Shaping a minibinder against a DUF433 protein

The binder covers a surface of helices and loops on a DUF433 domain-containing protein from Chloroflexota, where hydrophobic patches lie among charged side chains. All structures and binding effects here are computed, and only experiments could confirm them.

Target sequence: MSTVMLSKTTYQRLQRKAQKSARTPDQVADELLRQQLAPKHAYIEVVEKITGPQAMIKGTRIPVSIIIGYLRMGETPESLVENILPHLTLAQVYDALSYYHDHQDEVEQELMENTEEYGRAYLRKHLGEEGYLRVTGQAK

Starting binder, 81 residues: GKTQAEITAELLGLPPDERAYSILARAIAAVAAGTAEALRQFFQAEEELYQWLVDTGLEDKAPIVKAWNIEMKARLRRRMQ

The two are predicted to dock like this:
Amino acid sequence: MSTVMLSKTTYQRLQRKAQKSARTPDQVADELLRQQLAPKHAYIEVVEKITGPQAMIKGTRIPVSIIIGYLRMGETPESLVENILPHLTLAQVYDALSYYHDHQDEVEQELMENTEEYGRAYLRKHLGEEGYLRVTGQAK
Amino acid sequence: GKTQAEITAELLGLPPDERAYSILARAIAAVAAGTAEALRQFFQAEEELYQWLVDTGLEDKAPIVKAWNIEMKARLRRRMQ
């Protein structure tokens, strides 16, 4: 087992962050250090949104999870760039794939929370069938 | 009568607002167009709508807006096929 020494100020910052998120200082430190010591992904940034943090291709509004979703449906990085997201480069798409493999749990959770079934079920539950049809433009 | 943007805003629980209507109208139009460029436009409208919720103090509407965005993106994707 190895340890590191932290300044008083750094430890206090870890404690405050841990307390706000129901985590231990060890967990917060491990999470932050993994992010900083992991291979860099030059084309990816994590954006804090009101729906939660989301990894996105820098300079775009395209989440990594969207890229992974298309690839799972059978698209290739090349077909994505040619036909679906032509404003992206192959470098950006491959960097999103690389990011995914370094951060699978994060991206998989986002994919699960953003399924078509989730959105449909949520709308039907809160608006009823009639409201769902109207809000999606399916009602006359 | 009401536009689809106005109907959508009302059902999502958003107050009348011309900026919100403009954003929603662009998102709805993008789904109807069903092109790769429309998909990019949808992502832009989605971000603008979330920012509008922040600007107006309506963060509590984020879950239903998120659900609507998910559904409409799925519909847009199907039209592209």
């Amino acid at each position: 087992m190895s340890t590191v020494m932290l300044s008083k100020t750094t430890y206090q910052r870890l404690q405050r962050k841990a307390q706000k998120s129901a985590r231990t200082p060890d967990q917060v430190a491990d999470e932050l250090l993994r992010q900083q010591l992991a291979p860099k992904h030059a084309y990816i940034e994590v954006v804090e949104k009101i729906t939660g943090p989301q990894a996105m291709i820098k300079g775009t509004r395209i989440p990594v999870s969207i890229i992974i979703g298309y690839l799972r449906m059978g698209e290739t990085p090349e077909s994505l760039v040619e036909n679906i997201l032509p404003h992206l480069t192959l470098a950006q798409v491959y960097d999103a794939l690389s990011y995914y493999h370094d951060h699978q749990d994060e991206v998989e959770q986002e994919l699960m929370e953003n399924t078509e079934e989730y959105g449909r079920a949520y709308l039907r539950k809160h608006l009823g069938e009639e409201g769902y049809l109207r809000v999606t433009g399916q009602a006359k | 009568g009401k536009t689809q943007a106005e109907i959508t805003a009302e059902l999502l629980g958003l107050p009348p607002d011309e900026r919100a209507y403009s954003i929603l109208a662009r998102a709805i139009a993008a789904v109807a167009a069903g092109t790769a460029e429309a998909l990019r436009q949808f992502f832009q409208a989605e971000e603008e709508l979330y920012q509008w919720l922040v600007d107006t103090g309506l963060e509590d509407k984020a879950p239903i807006v998120k659900a609507w965005n998910i559904e409409m993106k799925a519909r847009l994707r199907r039209r592209m096929q």

At the start, binder helix 1 rests on target R134 and V135, and helix 3 meets the target loop from K49 to T51. Helix 4 runs from that loop along the target helix bearing G119, Y122 and L123. Each design makes a change to the parent, the best binder so far.

The first design makes A62→E in helix 4, where alanine touches target I50. As a result, predicted affinity holds. The binder shifts, the glutamate only grazes target K49, and binder F43 gains contacts while helix 1 loses some, perhaps an even trade. The parent stays.

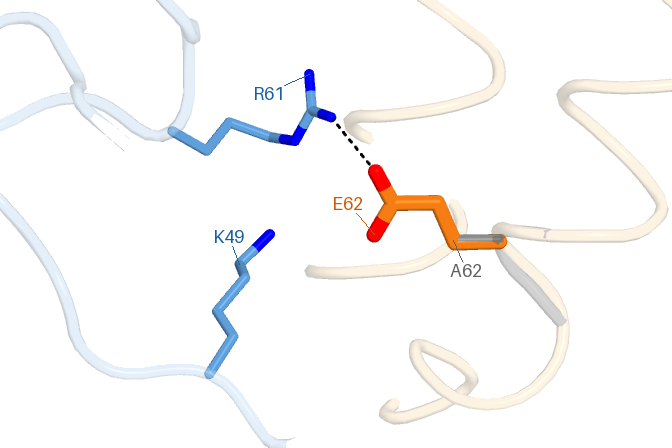
A62→E near target K49 and R61, with the old binder overlaid on the new pose, the old side chain gray, the new one orange and target residues blue. The close-ups each come from a single predicted structure, whose polar contacts are dashed; only those that persist from model to model count as bonds in the text.

Adding A62→I, at the same contact with target I50, should make binding no different. Isoleucine only brushes target I50 and T51, and contacts gained along helix 3 may offset others lost at that loop. Alanine is retained.

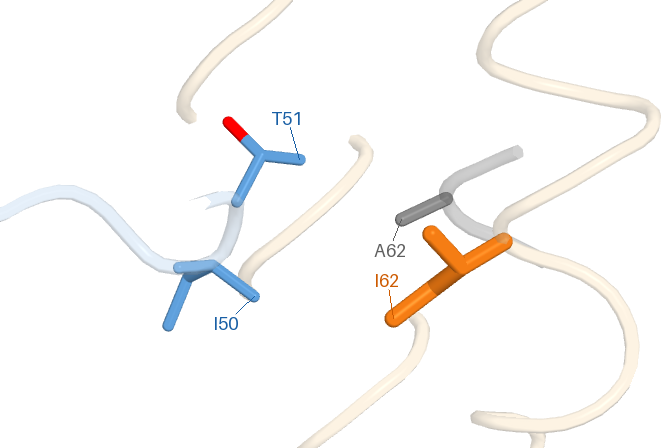
A62→I beside target I50 and T51.

Binder K66, in helix 4, lies against target T51. Due to K66→S, the modelled interaction is undermined. Serine scarcely reaches that threonine, so lost length or charge could be responsible.

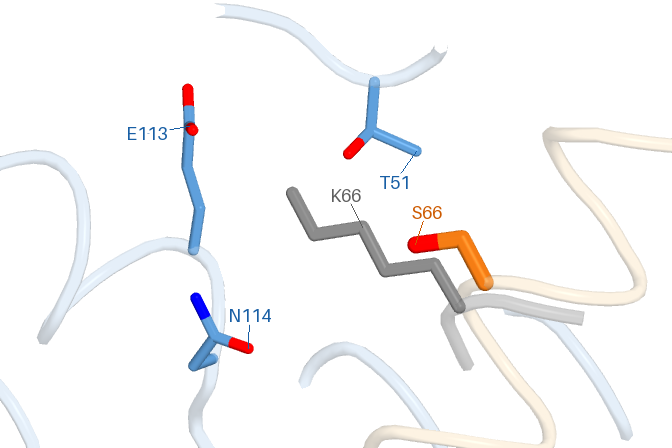
K66→S with target T51, E113 and N114.

With the parent as the baseline, trimming the same lysine by K66→A lowers predicted affinity. Contact with target T51 again fades, and binder A67 leaves target G119. A short side chain seems inadequate with or without a hydroxyl.

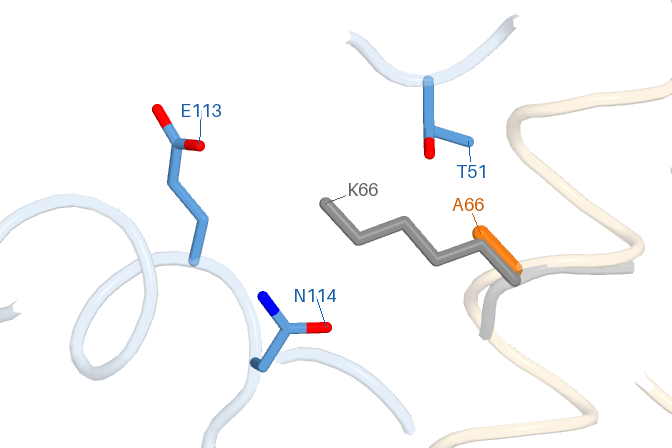
K66→A with target T51, E113 and N114.

K66→M offers target T51 a long, neutral side chain instead. This form of the binder is expected to grip less tightly. Methionine preserves the contact, which suggests that lysine's charge also matters, possibly through attraction to nearby target E113. K66 stays.

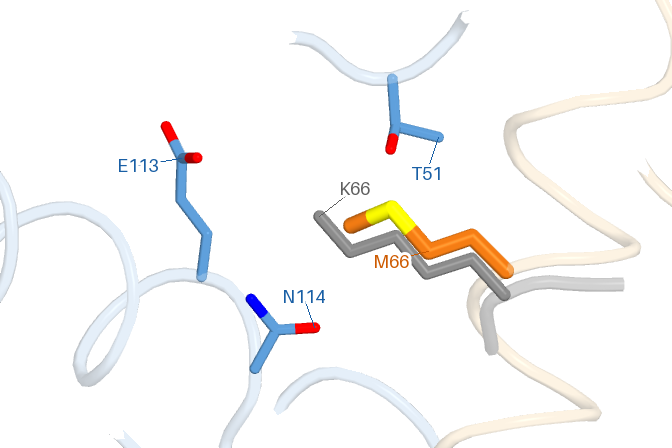
K66→M with target T51, E113 and N114.

Binder A67, in helix 4, nestles against target G119, Y122 and L123. As a result of A67→I, computed affinity decreases sharply. Isoleucine adds target Y118, but binder P63 and I64 lose contacts and E71 loses its salt bridge to target R120. The branched side chain probably wedges the helices apart, and it is dropped.

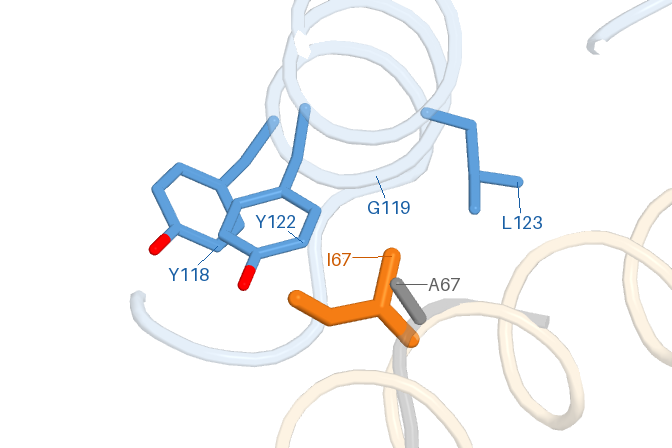
A67→I among target Y118, G119, Y122 and L123.

Binder L53, in helix 3, leans on target I50. Adding L53→P should make binding weaker. Proline has no lasting target contact, and binder Y50 also lets go of the loop. Lacking a backbone amide hydrogen, proline likely distorts the helix. Leucine stays.

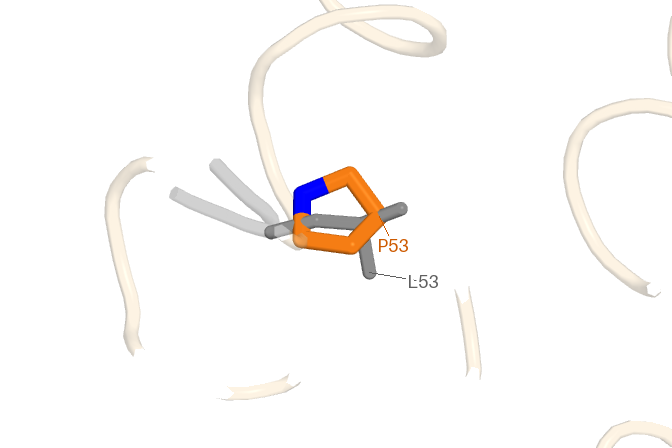
L53→P, with the old binder overlaid on the new pose.

Binder I28, in helix 2, has no consistent contact with the target. Due to I28→E, the predicted interaction is reinforced, and this design becomes the parent. Glutamate makes no such contact either, so the contacts leave the gain unexplained.

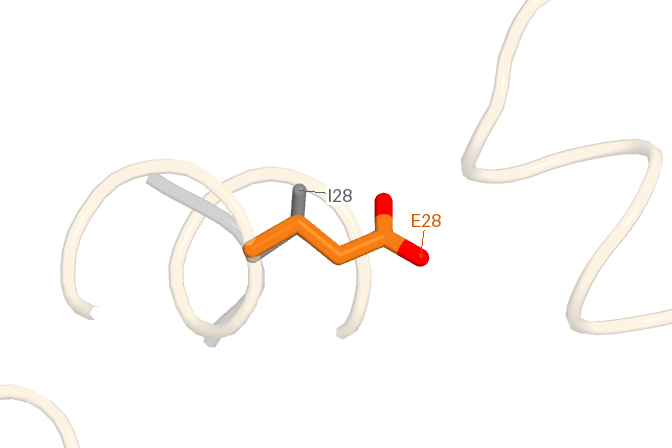
I28→E, with no target residue close enough to draw.

K66→N returns to the lysine on target T51. Against the new parent, it greatly lowers predicted affinity and is discarded. Asparagine still touches the threonine, but binder A67 loses target G119. All four replacements remove the positive charge, a plausible common cause.

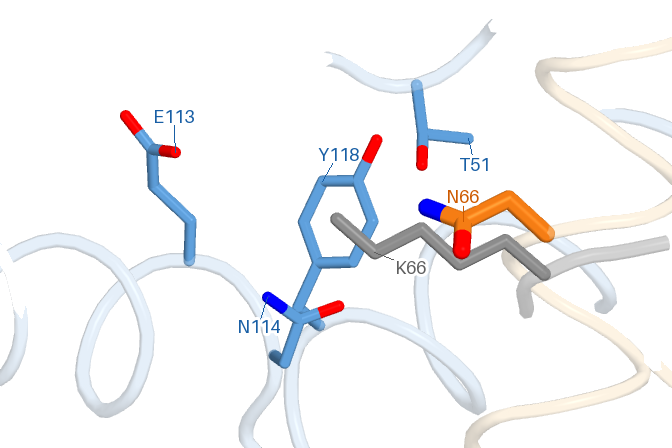
K66→N with target T51, E113, N114 and Y118.

In the parent, I70 of helix 4 fits against target N114, Y118 and G119. The I70→F form is predicted to grip far less tightly. The ring touches target E113 and N114 but gives up Y118 and G119, apparently too bulky for the original space. Isoleucine is kept.

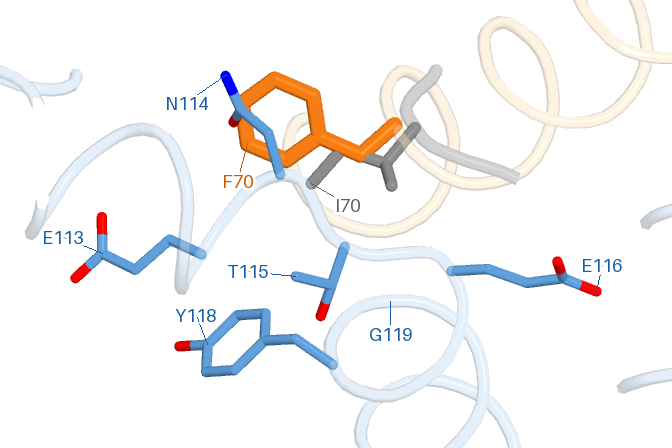
I70→F near target E113 to E116, Y118 and G119.

Binder L12, in helix 1, touches target V135. As a result of L12→F, modelled affinity increases. Phenylalanine meets the same valine and may cover its hydrophobic surface more fully. The parent now carries L12→F/I28→E.

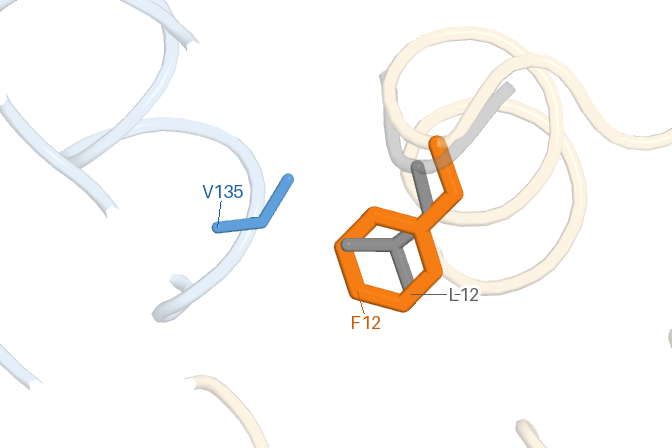
L12→F beside target V135.

Binder A38, in helix 3, has no regular partner on the target. Adding A38→G should make binding tighter, and the change joins the parent. Glycine gains no partner and usually destabilizes helices, so the reason is unclear.

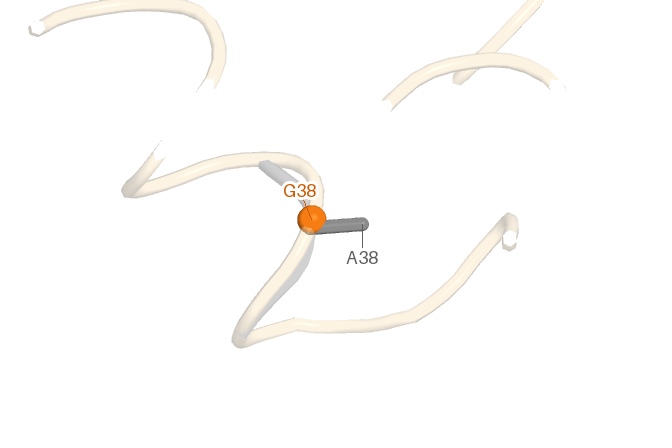
A38→G, with no target residue close enough to draw.

Binder E47, in helix 3, began paired with target K49 but now forms a salt bridge with target R61. Due to E47→Q, the computed interaction is severely undermined. Glutamine loses the contact, and binder A36 and L39 release target I84, L85 and P86. The charge pair probably anchors helix 3, and E47 stays.

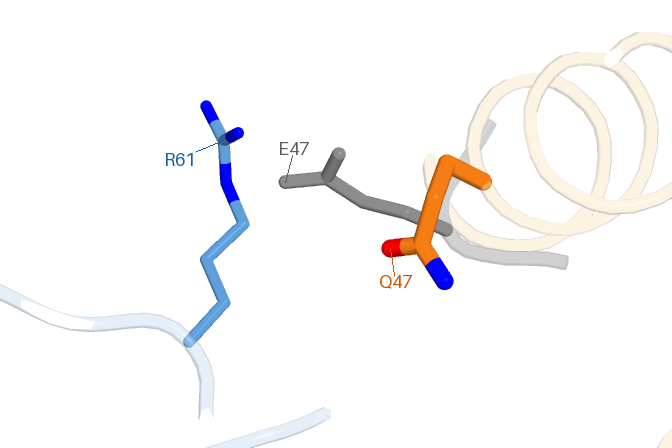
E47→Q near target R61.

Binder L39, also in helix 3, rests on target Y70 and L85. With the parent as the baseline, L39→R steeply lowers expected affinity. Arginine finds no stable partner, and binder A36 and F43 lose contacts too. A charge likely suits this hydrophobic patch poorly, and leucine is retained.

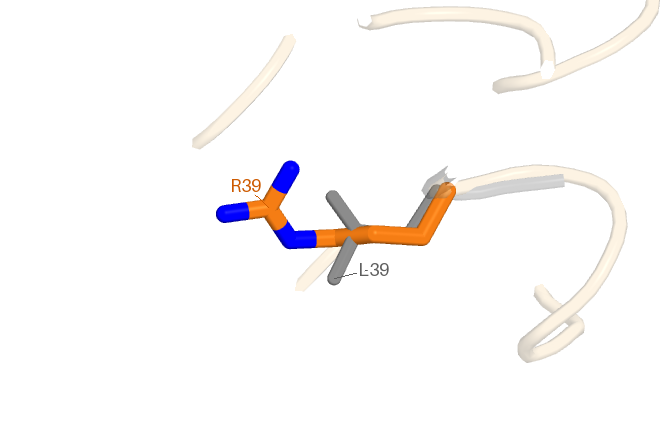
L39→R, with the old binder overlaid on the new pose.

A67→K revisits the alanine facing target G119, Y122 and L123. This form is modelled to grip less tightly and is set aside. Like isoleucine, lysine reaches target Y118 while binder P63 loses target Y122. Crowding again seems likely, perhaps eased by lysine's flexibility.

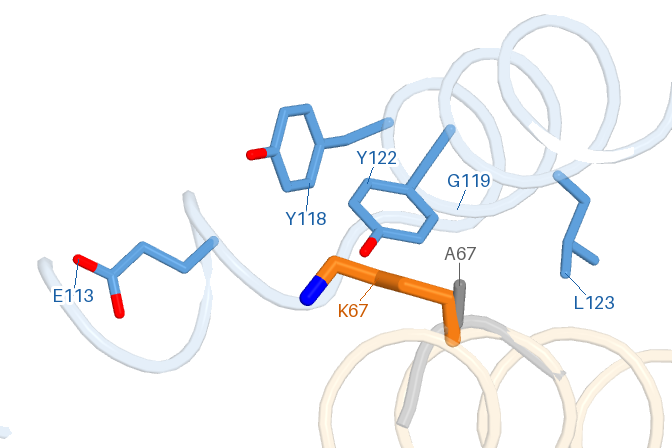
A67→K among target E113, Y118, G119, Y122 and L123.

E28→I restores the original helix 2 residue, outside the interface. As a result, predicted affinity holds, and the parent keeps E28. Isoleucine remains without a partner, while binder F43 picks up target P63. The earlier benefit of glutamate may depend on the surrounding sequence.

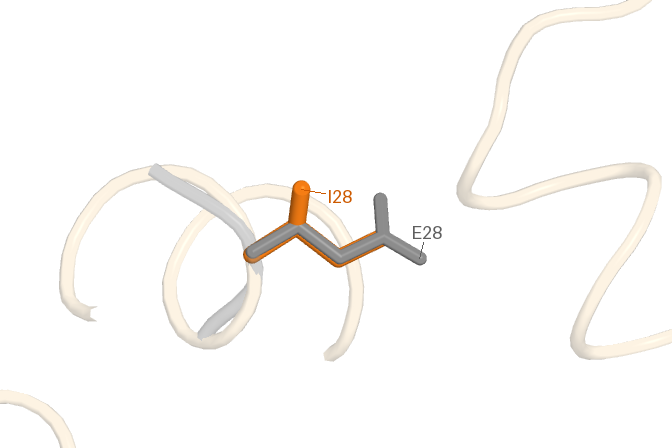
E28→I, with no target residue close enough to draw.

Binder A36, in helix 3, sits against target I84 and P86. Adding A36→E should make binding weaker. Glutamate loses both contacts, and binder L39 and F43 shed hydrophobic ones, probably because burying a larger, charged group here is costly. Alanine stays.

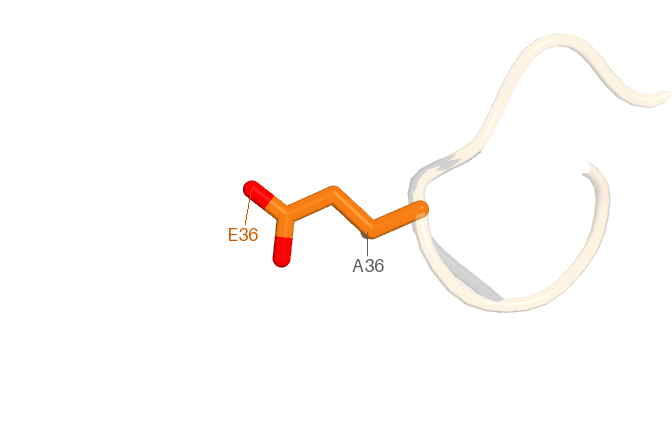
A36→E, with the old binder overlaid on the new pose.

E47→K reverses the charge paired with target R61. Due to this change, the predicted interaction is undermined, and the parent stands. Lysine makes no lasting contact, and binder A36 and L39 again lose partners. The missing salt bridge fits both replacements, although it does not explain why glutamine fares worse.

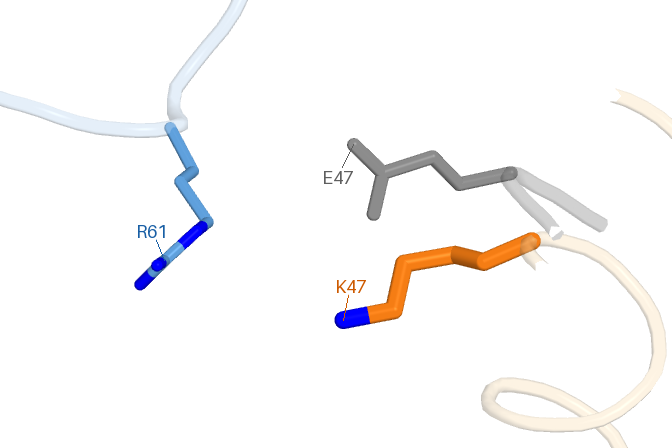
E47→K near target R61.

The best design carries L12→F/I28→E/A38→G. It is predicted to bind far better than the start, with a confidently modelled interface.

Final binder: GKTQAEITAELFGLPPDERAYSILARAEAAVAAGTAEGLRQFFQAEEELYQWLVDTGLEDKAPIVKAWNIEMKARLRRRMQ

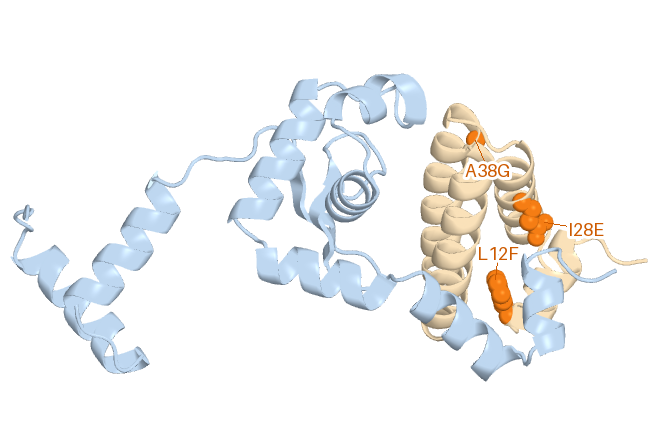
The final complex, with the target pale blue, the binder pale orange and side chains that differ from the start as orange spheres.

The predictions favor a binder that engages this target with three helices. In helix 1, they prefer phenylalanine to leucine at position 12, over target V135. In helix 3, they favor small A36 and hydrophobic L39 on the patch around target I84 and L85, acidic E47 opposite target R61, and L53 on target I50. In helix 4, they favor long, positive K66 by target T51, with small A67 and aliphatic I70 close against the target helix. Binder W68, E71 and R78 add hydrogen bonds or salt bridges, though their value is untested.

Position 62 tolerates both replacements tried, while G38 and, less consistently, E28 are favored without direct contact. The predictions argue against extra bulk at binder positions 67 and 70, charge at 36 and 39, removal of the existing charges at 47 and 66, and proline at 53.